Biochemist: The target is shikimate dehydrogenase (NADP(+)): MADGEVTASDPRRVLVGLVGRGIQASRTPAMHQAEGRAQGIAYIYRLLDADRMGDGTLRLDDILAFAGHFGFDGLNVTFPYKQEIIPLLDELSEAAEALGSVNTVVLRGGRRIGHNTDLWGFTESFRGGMAGAPRDSVLLLGAGGAGAAVAHAVLQLGVRQLLVGDIVPAKAAALAQRLGSLFGPDRVTAVSDFAAAAQQTDGIVNATPVGMAKLPGIPLDPALLRPECWVADIVYFPLETELLAAARQRGCRTLNGEGMAVHQAARAFELFTGIQPDVDRMKAAFATFGDKPVPERAGGGESRQAYENETGRKT

The starting binder is: MREELEELYASLGDKVSDETKKIIIDVFFGDELDHFDKDDVFDYLVGVMKLSEEEEQVFRQVIYELARR

Computed backbone of the complex, before any changes:
């Protein structure tokens, strides 16, 4: 014992993981472990990749039982398990219940508590980057899982009228109906004429995959962007998408996808540890992950990424 | 699996461009998709290809088997 001195205790140990399929390129482990180190936590974040477990046949309930038996403090959850895991949990947060989707499970005291941090992630990103932005009406492009979280977030942020569009009209209609039931039928409308909607709204949010490095392009004719209309894009690789570049060129206020990515991870860290992370530090850690993936050896040269060959780096 | 994908491509013909085929393959190799699930990308591709209801059912069945196994 210390003779009247305060001694450092052993660092707190945290064991968490990501469960899903096809997750080897995830940036989440590095971001969490970097913040754990900065907080003095012995923080281990493991990939629980079902594609690599039991020849791909290990069941989700087995993986969850394993995590419980071996002392995991929590799990992030991604494709294909975000809905399948729900019946295996003891409780759901309000956000997870409303979205019907879980991306975070806290394992504490023998209990399994499901959460969804994407709603929080967008909310905090918008609050931090778009203070004072007008929000009488907003056009949301994309009614998939990510779009649903964003739609919910903007309605909670006080958007009076949300116009939802999707290249598959049935998805926009279903989302509008569900959110209309929660927030009021006058608060959400599915639209098919994106051009007309874009000309009327205070803001436009892209929640489609269009604009990712893997799916380049722009989800809306840039001629429709008005300088008084703000533009947000949840795509974060690249951070400046074609949509955001066009919006900036036309004088629009913009919000990229970095904040949502960082804030959702920060929320998960807090849920796992009970410790509020340093968001600026996590943002800095996130910024170091902008490099292209290392090409796979199968097929030899990767023809899509000629720019990688220009750098002269080997992998 | 690869055979099922080739049969799908043949049945969709010109609706499935070489670019779309590449995107489908990239998704199956497990790279990160920002905030999006693989389902989000595949649902978007249904719209891009303008699949009939019958074509969409076959596409989703094949893709679901390949993406969730």
């Amino acid at each position: 014992m210390a003779d009247g001195e305060v001694t450092a205790s052993d660092p707190r140990r945290v064991l968490v993981g990501l469960v899903g399929r096809g997750i080897q390129a995830s940036r989440t482990p590095a971001m969490h472990q970097a913040e754990g180190r900065a907080q003095g936590i012995a923080y281990i974040y493991r990939l629980l990749d079902a594609d690599r477990m039991g020849d791909g046949t290990l069941r989700l309930d087995d993986i969850l039982a394993f995590a419980g038996h071996f002392g995991f403090d929590g799990l992030n959850v991604t494709f294909p398990y975000k809905q399948e895991i729900i019946p295996l949990l003891d409780e759901l947060s309000e956000a997870a219940e409303a979205l019907g989707s879980v991306n975070t499970v806290v394992l504490r005291g023998g209990r399994r508590i499901g959460h969804n941090t994407d709603l929080w992630g967008f909310t905090e990103s918008f609050r931090g980057g778009m203070a004072g932005a007008p929000r009488d009406s907003v056009l949301l492009l994309g009614a998939g899982g990510a779009g649903a979280a964003v739609a919910h977030a903007v309605l909670q942020l006080g958007v009076r009228q949300l116009l939802v569009g999707d290249i598959v009209p049935a998805k926009a209609a279903a989302l509008a109906q569900r959110l209309g039931s929660l927030f009021g039928p006058d608060r959400v409308t599915a639209v098919s004429d994106f051009a007309a909607a874009a000309q009327q709204t205070d803001g436009i949010v892209n929640a489609t995959p269009v604009g990712m490095a893997k799916l380049p392009g722009i989800p809306l004719d840039p001629a429709l962007l008005r300088p008084e209309c703000w533009v947000a894009d949840i795509v974060y690789f690249p951070l400046e998408t074609e949509l955001l570049a066009a919006a900036r060129q036309r004088g629009c206020r913009t919000l990229n996808g970095e904040g949502m990515a960082v804030h959702q991870a920060a929320r998960a860290f807090e849920l796992f540890t009970g410790i509020q992370p340093d968001v600026d530090r996590m943002k800095a850690a996130f910024a170091t992950f902008g490099d292209k993936p290392v090409p796979e050896r199968a097929g030899g040269g990767e023809s899509r990424q000629a720019y990688e060959n220009e750098t002269g780096r080997k992998t | 699996m690869r055979e099922e994908l080739e049969e799908l491509y043949a049945s969709l013909g010109d609706k499935v461009s070489d670019e779309t085929k590449k995107i489908i393959i990239d998704v199956f190799f497990g790279d990160e998709l920002d905030h999006f699930d693989k389902d989000d990308v595949f649902d978007y591709l249904v719209g891009v290809m303008k699949l009939s209801e019958e074509e969409e059912q076959v596409f989703r069945q094949v893709i679901y088997e390949l993406a969730r196994r």

Structural biologist: All structures and changes in binding here are predictions, not measurements.

Biochemist: True or false: swapping the binder's glutamate 32 to asparagine and phenylalanine 36 to valine is predicted to favor binding. Both sit in a loop, Glu32 against the target's Ala25, Ser26 and Arg27, and Phe36 among target residues including Pro209, Met212 and Ile234.

Structural biologist: True, in the models, and this variant becomes the reference. Asn32 has no steady contact and Val36 keeps only target Met212, but the binder shifts, bringing its Val41 onto Met212 and its Tyr64 onto target Phe79. Smaller side chains may allow better seating, though neither swap can be credited alone.

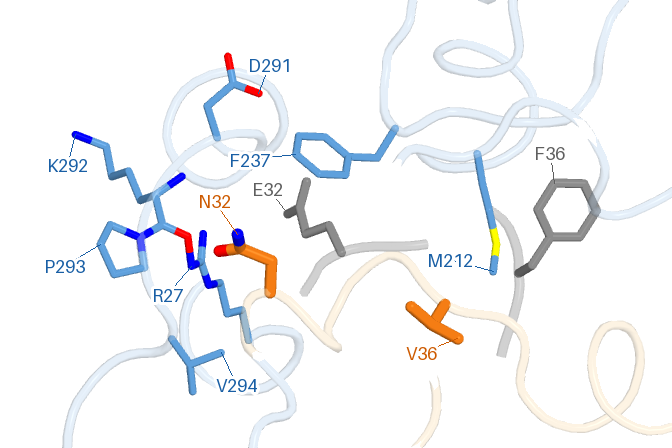
Phenylalanine 36 to valine and glutamate 32 to asparagine near target Arg27, Met212 and Phe237, with old side chains gray, new ones orange and target residues blue. Only one of the repeated predictions is pictured each time, with dashes for its possible hydrogen bonds; the text follows the consensus of the predictions, so the two can differ.

Biochemist: Rank aspartate 40 to threonine plus arginine 69 to glutamine against the reference. In the binder's third helix, Asp40 hydrogen-bonds to the backbone of target Gly145; Arg69 has no steady partner.

Structural biologist: The reference is predicted to bind far more strongly. The variant finds no reliable placement. Branched threonine may fit poorly against that backbone, but the two swaps aren't separated.

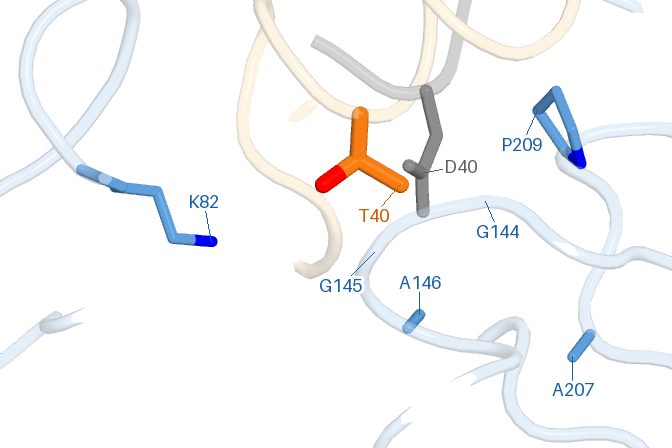
Aspartate 40 to threonine, overlaid on the reference pose near target Gly144, Gly145 and Ala146.

Biochemist: Do leucine 33 to histidine and aspartate 39 to tyrosine hurt predicted binding? The binder's Leu33 rests on target Ala25, while its Asp39 grazes target Phe79 and Lys82.

Structural biologist: Yes, badly, in the prediction, and no convincing complex forms. Such light contacts explain little, though a bulky tyrosine might crowd the interface.

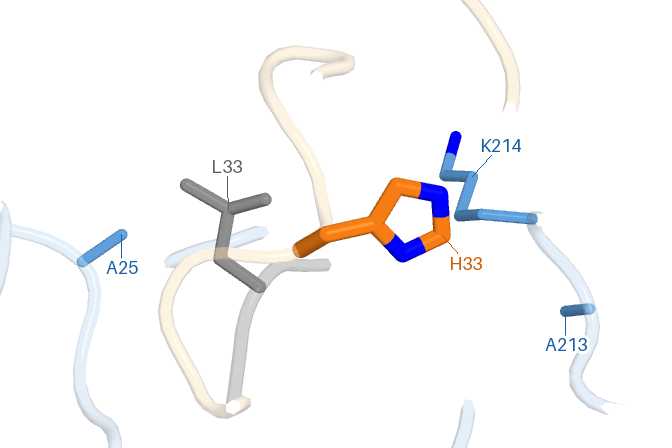
Leucine 33 to histidine, overlaid on the reference pose near target Ala25, Ala213 and Lys214.

Biochemist: True or false: tyrosine 44 to methionine favors modelled binding. This ring, in the binder's third helix, lies against the target's Ile167, Pro209, Val210 and Leu215.

Structural biologist: False; predicted binding falls sharply. Met44 reaches only Pro209 and Leu215, and the binder's Asp26 and Val27 slip off target Lys214. A flexible chain probably cannot cover this hydrophobic patch as tyrosine does.

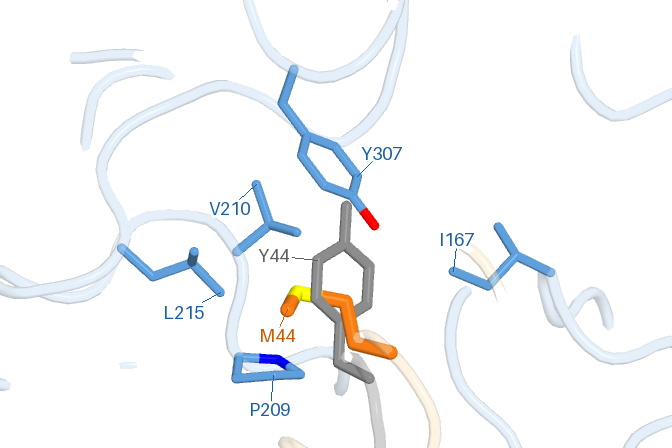
Tyrosine 44 to methionine beside target Ile167, Pro209, Val210 and Leu215.

Biochemist: How does aspartate 26 to proline rank? Asp26, in the binder's second helix, leans on target Lys214.

Structural biologist: The reference is predicted to be far stronger, and the variant's position is unresolved. Proline lacks a backbone NH and may distort the helix facing that lysine.

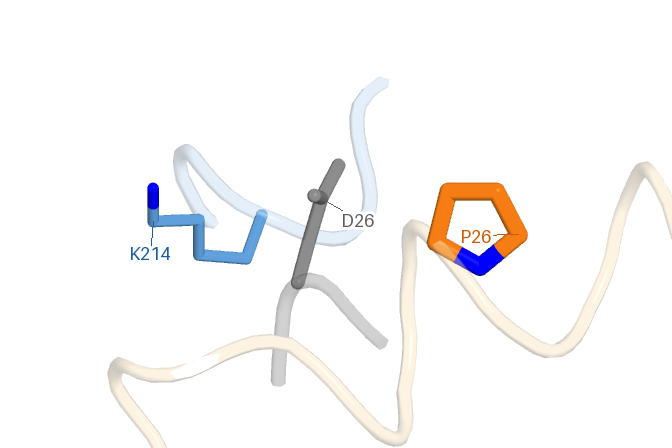
Aspartate 26 to proline, overlaid on the reference pose beside target Lys214.

Biochemist: Does aspartate 40 to serine hurt? That is the binder residue bonded to target Gly145.

Structural biologist: No, predicted binding is essentially unchanged, so the reference stays. Ser40 trades the hydrogen bond for contact with target Pro209 as the binder shifts. The negative charge seems dispensable, so its loss alone probably doesn't explain the threonine variant.

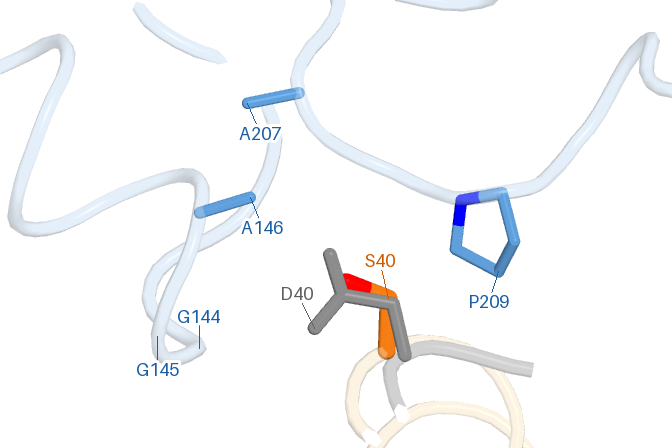
Aspartate 40 to serine near target Gly145, Ala146 and Pro209.

Biochemist: True or false: valine 58 to leucine is expected to favor binding. Val58, in the binder's fourth helix, has no lasting target contact.

Structural biologist: True, by prediction, making this the new reference. Leu58 has none either, but the pose moves: the binder's Ser17 and Thr20 hydrogen-bond to target Glu310, and its Asp31 meets target Gln24. Leucine suits helices better than valine, so the benefit may come through the binder's own fold.

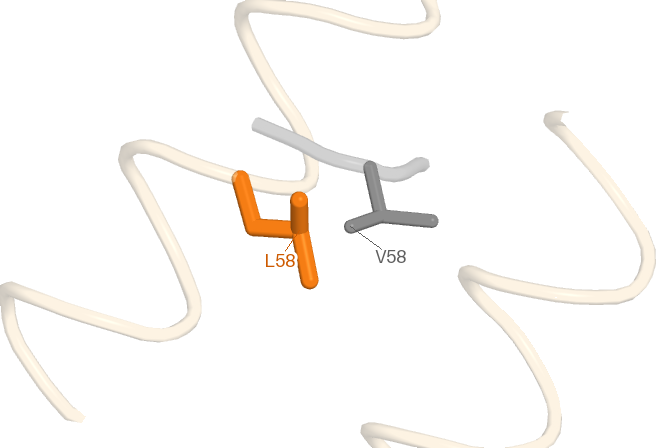
Valine 58 to leucine, with no target residue close enough to draw.

Biochemist: Rank tyrosine 44 to phenylalanine together with tyrosine 64 to phenylalanine. The binder's Tyr44 covers the same hydrophobic patch plus target Thr311; its Tyr64 lies on target Phe79 and Pro80.

Structural biologist: The reference wins by a wide predicted margin; the variant has no dependable pose. Only two hydroxyls are removed, so at least one seems to matter, but the contacts don't reveal why.

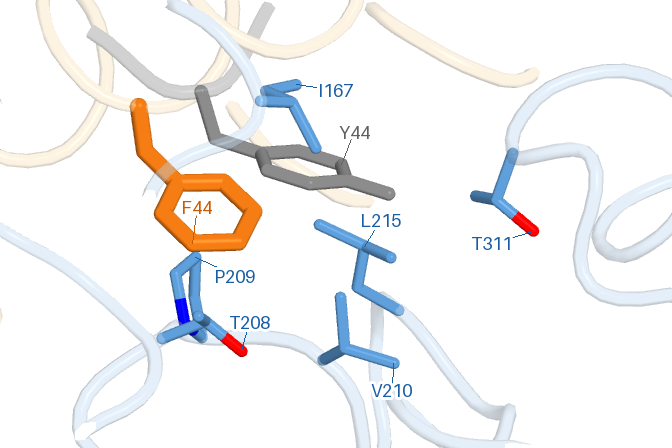
Tyrosine 44 to phenylalanine, overlaid on the reference pose near target Ile167, Pro209, Val210 and Leu215.

Biochemist: Does histidine 35 to glycine hurt? This binder loop residue touches target Tyr236 and Phe237, and its backbone hydrogen-bonds to Tyr236.

Structural biologist: No, it is predicted to help, and becomes the reference. Gly35 bonds backbone to backbone with Tyr236. The links to target Glu310 go, but target Lys214 gains a hydrogen bond from the binder's Asn32 backbone and a salt bridge with its Asp34. Glycine's flexibility probably lets the loop settle closer.

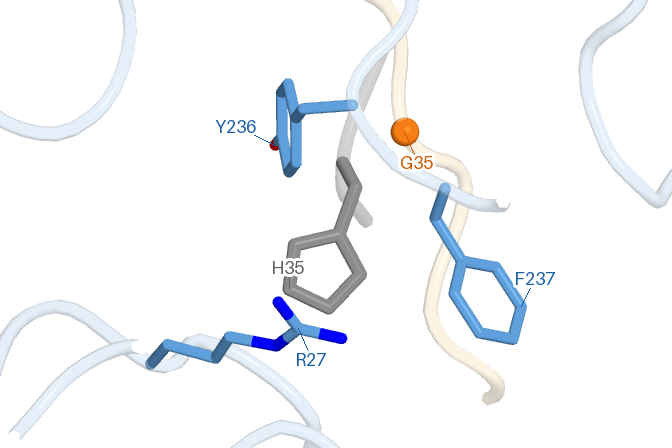
Histidine 35 to glycine near target Arg27, Tyr236 and Phe237.

Biochemist: True or false: aspartate 26 to serine with glycine 35 to histidine favors computed binding. The binder's Asp26 touches target Lys214 and bonds to it through its backbone, while Gly35 holds target Tyr236.

Structural biologist: False; the pair is predicted to disfavor it strongly. Ser26 preserves both interactions, but His35 only brushes the target, and the loop's two bonds to Lys214 vanish. That points toward histidine, without clearing serine.

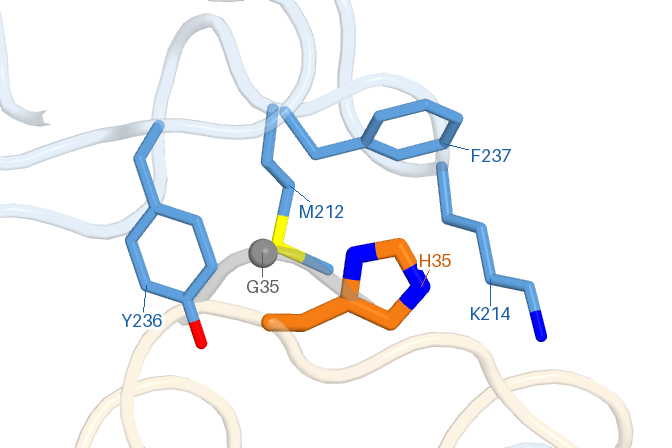
Glycine 35 to histidine near target Met212, Lys214 and Tyr236.

Biochemist: Which is predicted to bind more strongly, the reference or valine 27 to phenylalanine? The binder's Val27 sits against target Lys214.

Structural biologist: The reference, by far, in the models. Phe27 adds contact with target Met212 and Leu215, yet the binder's Asp26, Asn32 and Asp34 all lose their bonds to Lys214. The ring likely disrupts a polar network worth more than the extra packing.

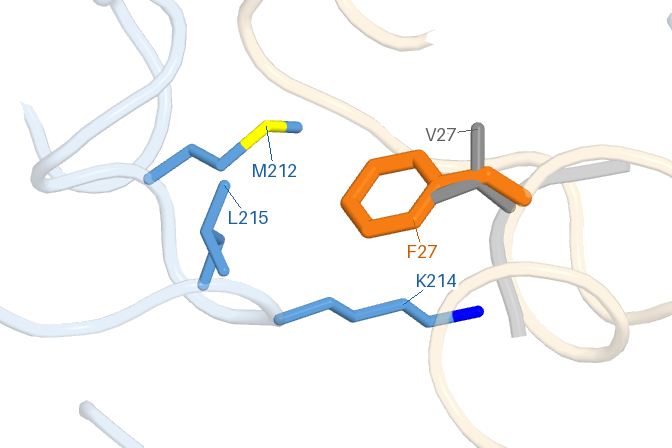
Valine 27 to phenylalanine beside target Met212, Lys214 and Leu215.

Biochemist: Does tyrosine 64 to leucine hurt, given that binder ring's contact with target Phe79 and Pro80?

Structural biologist: No, computed binding is about the same, and the reference stands. Leu64 touches both, so a nonpolar surface seems sufficient. That casts suspicion on position 44 in the double phenylalanine variant.

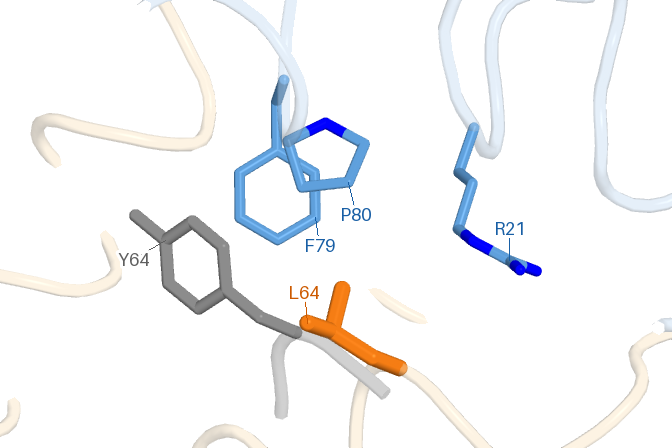
Tyrosine 64 to leucine near target Arg21, Phe79 and Pro80.

Biochemist: True or false: aspartate 34 to tyrosine plus phenylalanine 42 to methionine favors modelled binding. The binder's Asp34 touches target Met212 and pairs with Lys214; its Phe42 has no steady target contact.

Structural biologist: False; predicted binding weakens. Tyr34 lies against Lys214 but cannot form a salt bridge, and the binder's Asp26 and Asn32 lose their hydrogen bonds there. The missing charge is a plausible cause, though Met42, still without a target partner, could alter the fold.

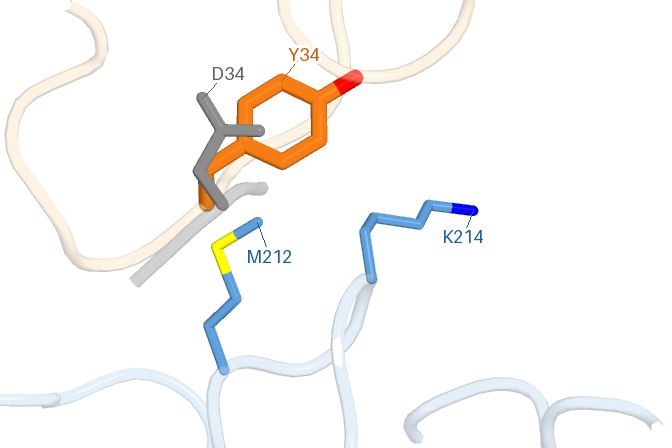
Aspartate 34 to tyrosine beside target Met212 and Lys214.

Biochemist: Rank leucine 33 to glutamate with lysine 38 to glutamine. The binder's Leu33 now touches target Phe237, and its Lys38 touches target Phe79.

Structural biologist: Neither leads; they are predicted to be equivalent, so the reference stays. Both contacts persist, and Glu33 adds a salt bridge to target Arg27. The loop makes new hydrogen bonds to target Lys214, but loses its salt bridge there and its bond to Tyr236. The gains and losses may cancel.

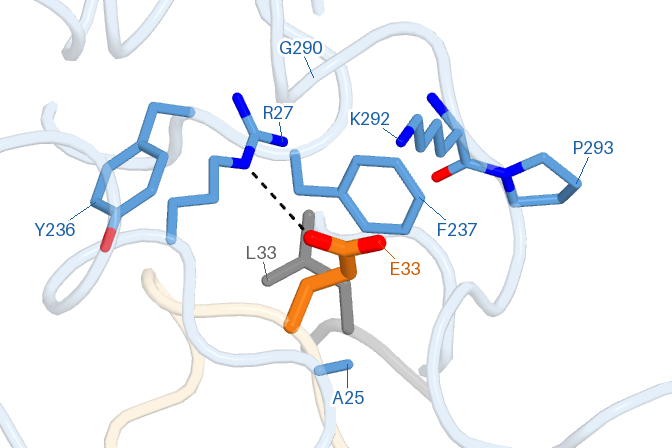
Leucine 33 to glutamate near target Ala25, Arg27 and Phe237.

Biochemist: Which design is best overall?

Structural biologist: The one carrying Asn32, Gly35, Val36 and Leu58, predicted to bind far better than the start, with a confidently modelled interface: MREELEELYASLGDKVSDETKKIIIDVFFGDNLDGVDKDDVFDYLVGVMKLSEEEEQLFRQVIYELARR

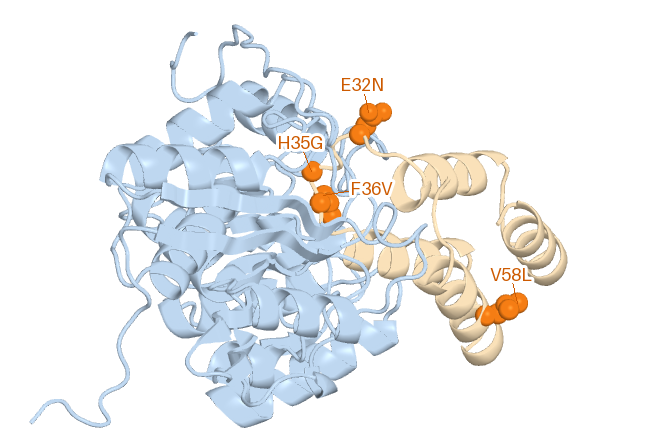
The final complex, with the target pale blue, the binder pale orange and side chains that differ from the start as orange spheres.

Biochemist: So what does this target want from a binder?

Structural biologist: The predictions favor tyrosine at binder position 44, covering target Ile167, Pro209, Val210 and Leu215. They favor a compact loop, with Gly35 against target Tyr236 and Val36 on target Met212. Target Lys214 is best surrounded by the binder's Asp34, a modest Val27 and the backbones of residues 26 and 32.

Binder position 64 accepts tyrosine or leucine against target Phe79 and Pro80, position 40 accepts aspartate or serine, and leucine is preferred at 58, away from the interface. The models argue against proline at 26, methionine at 44, and bulky rings at 27 or 35.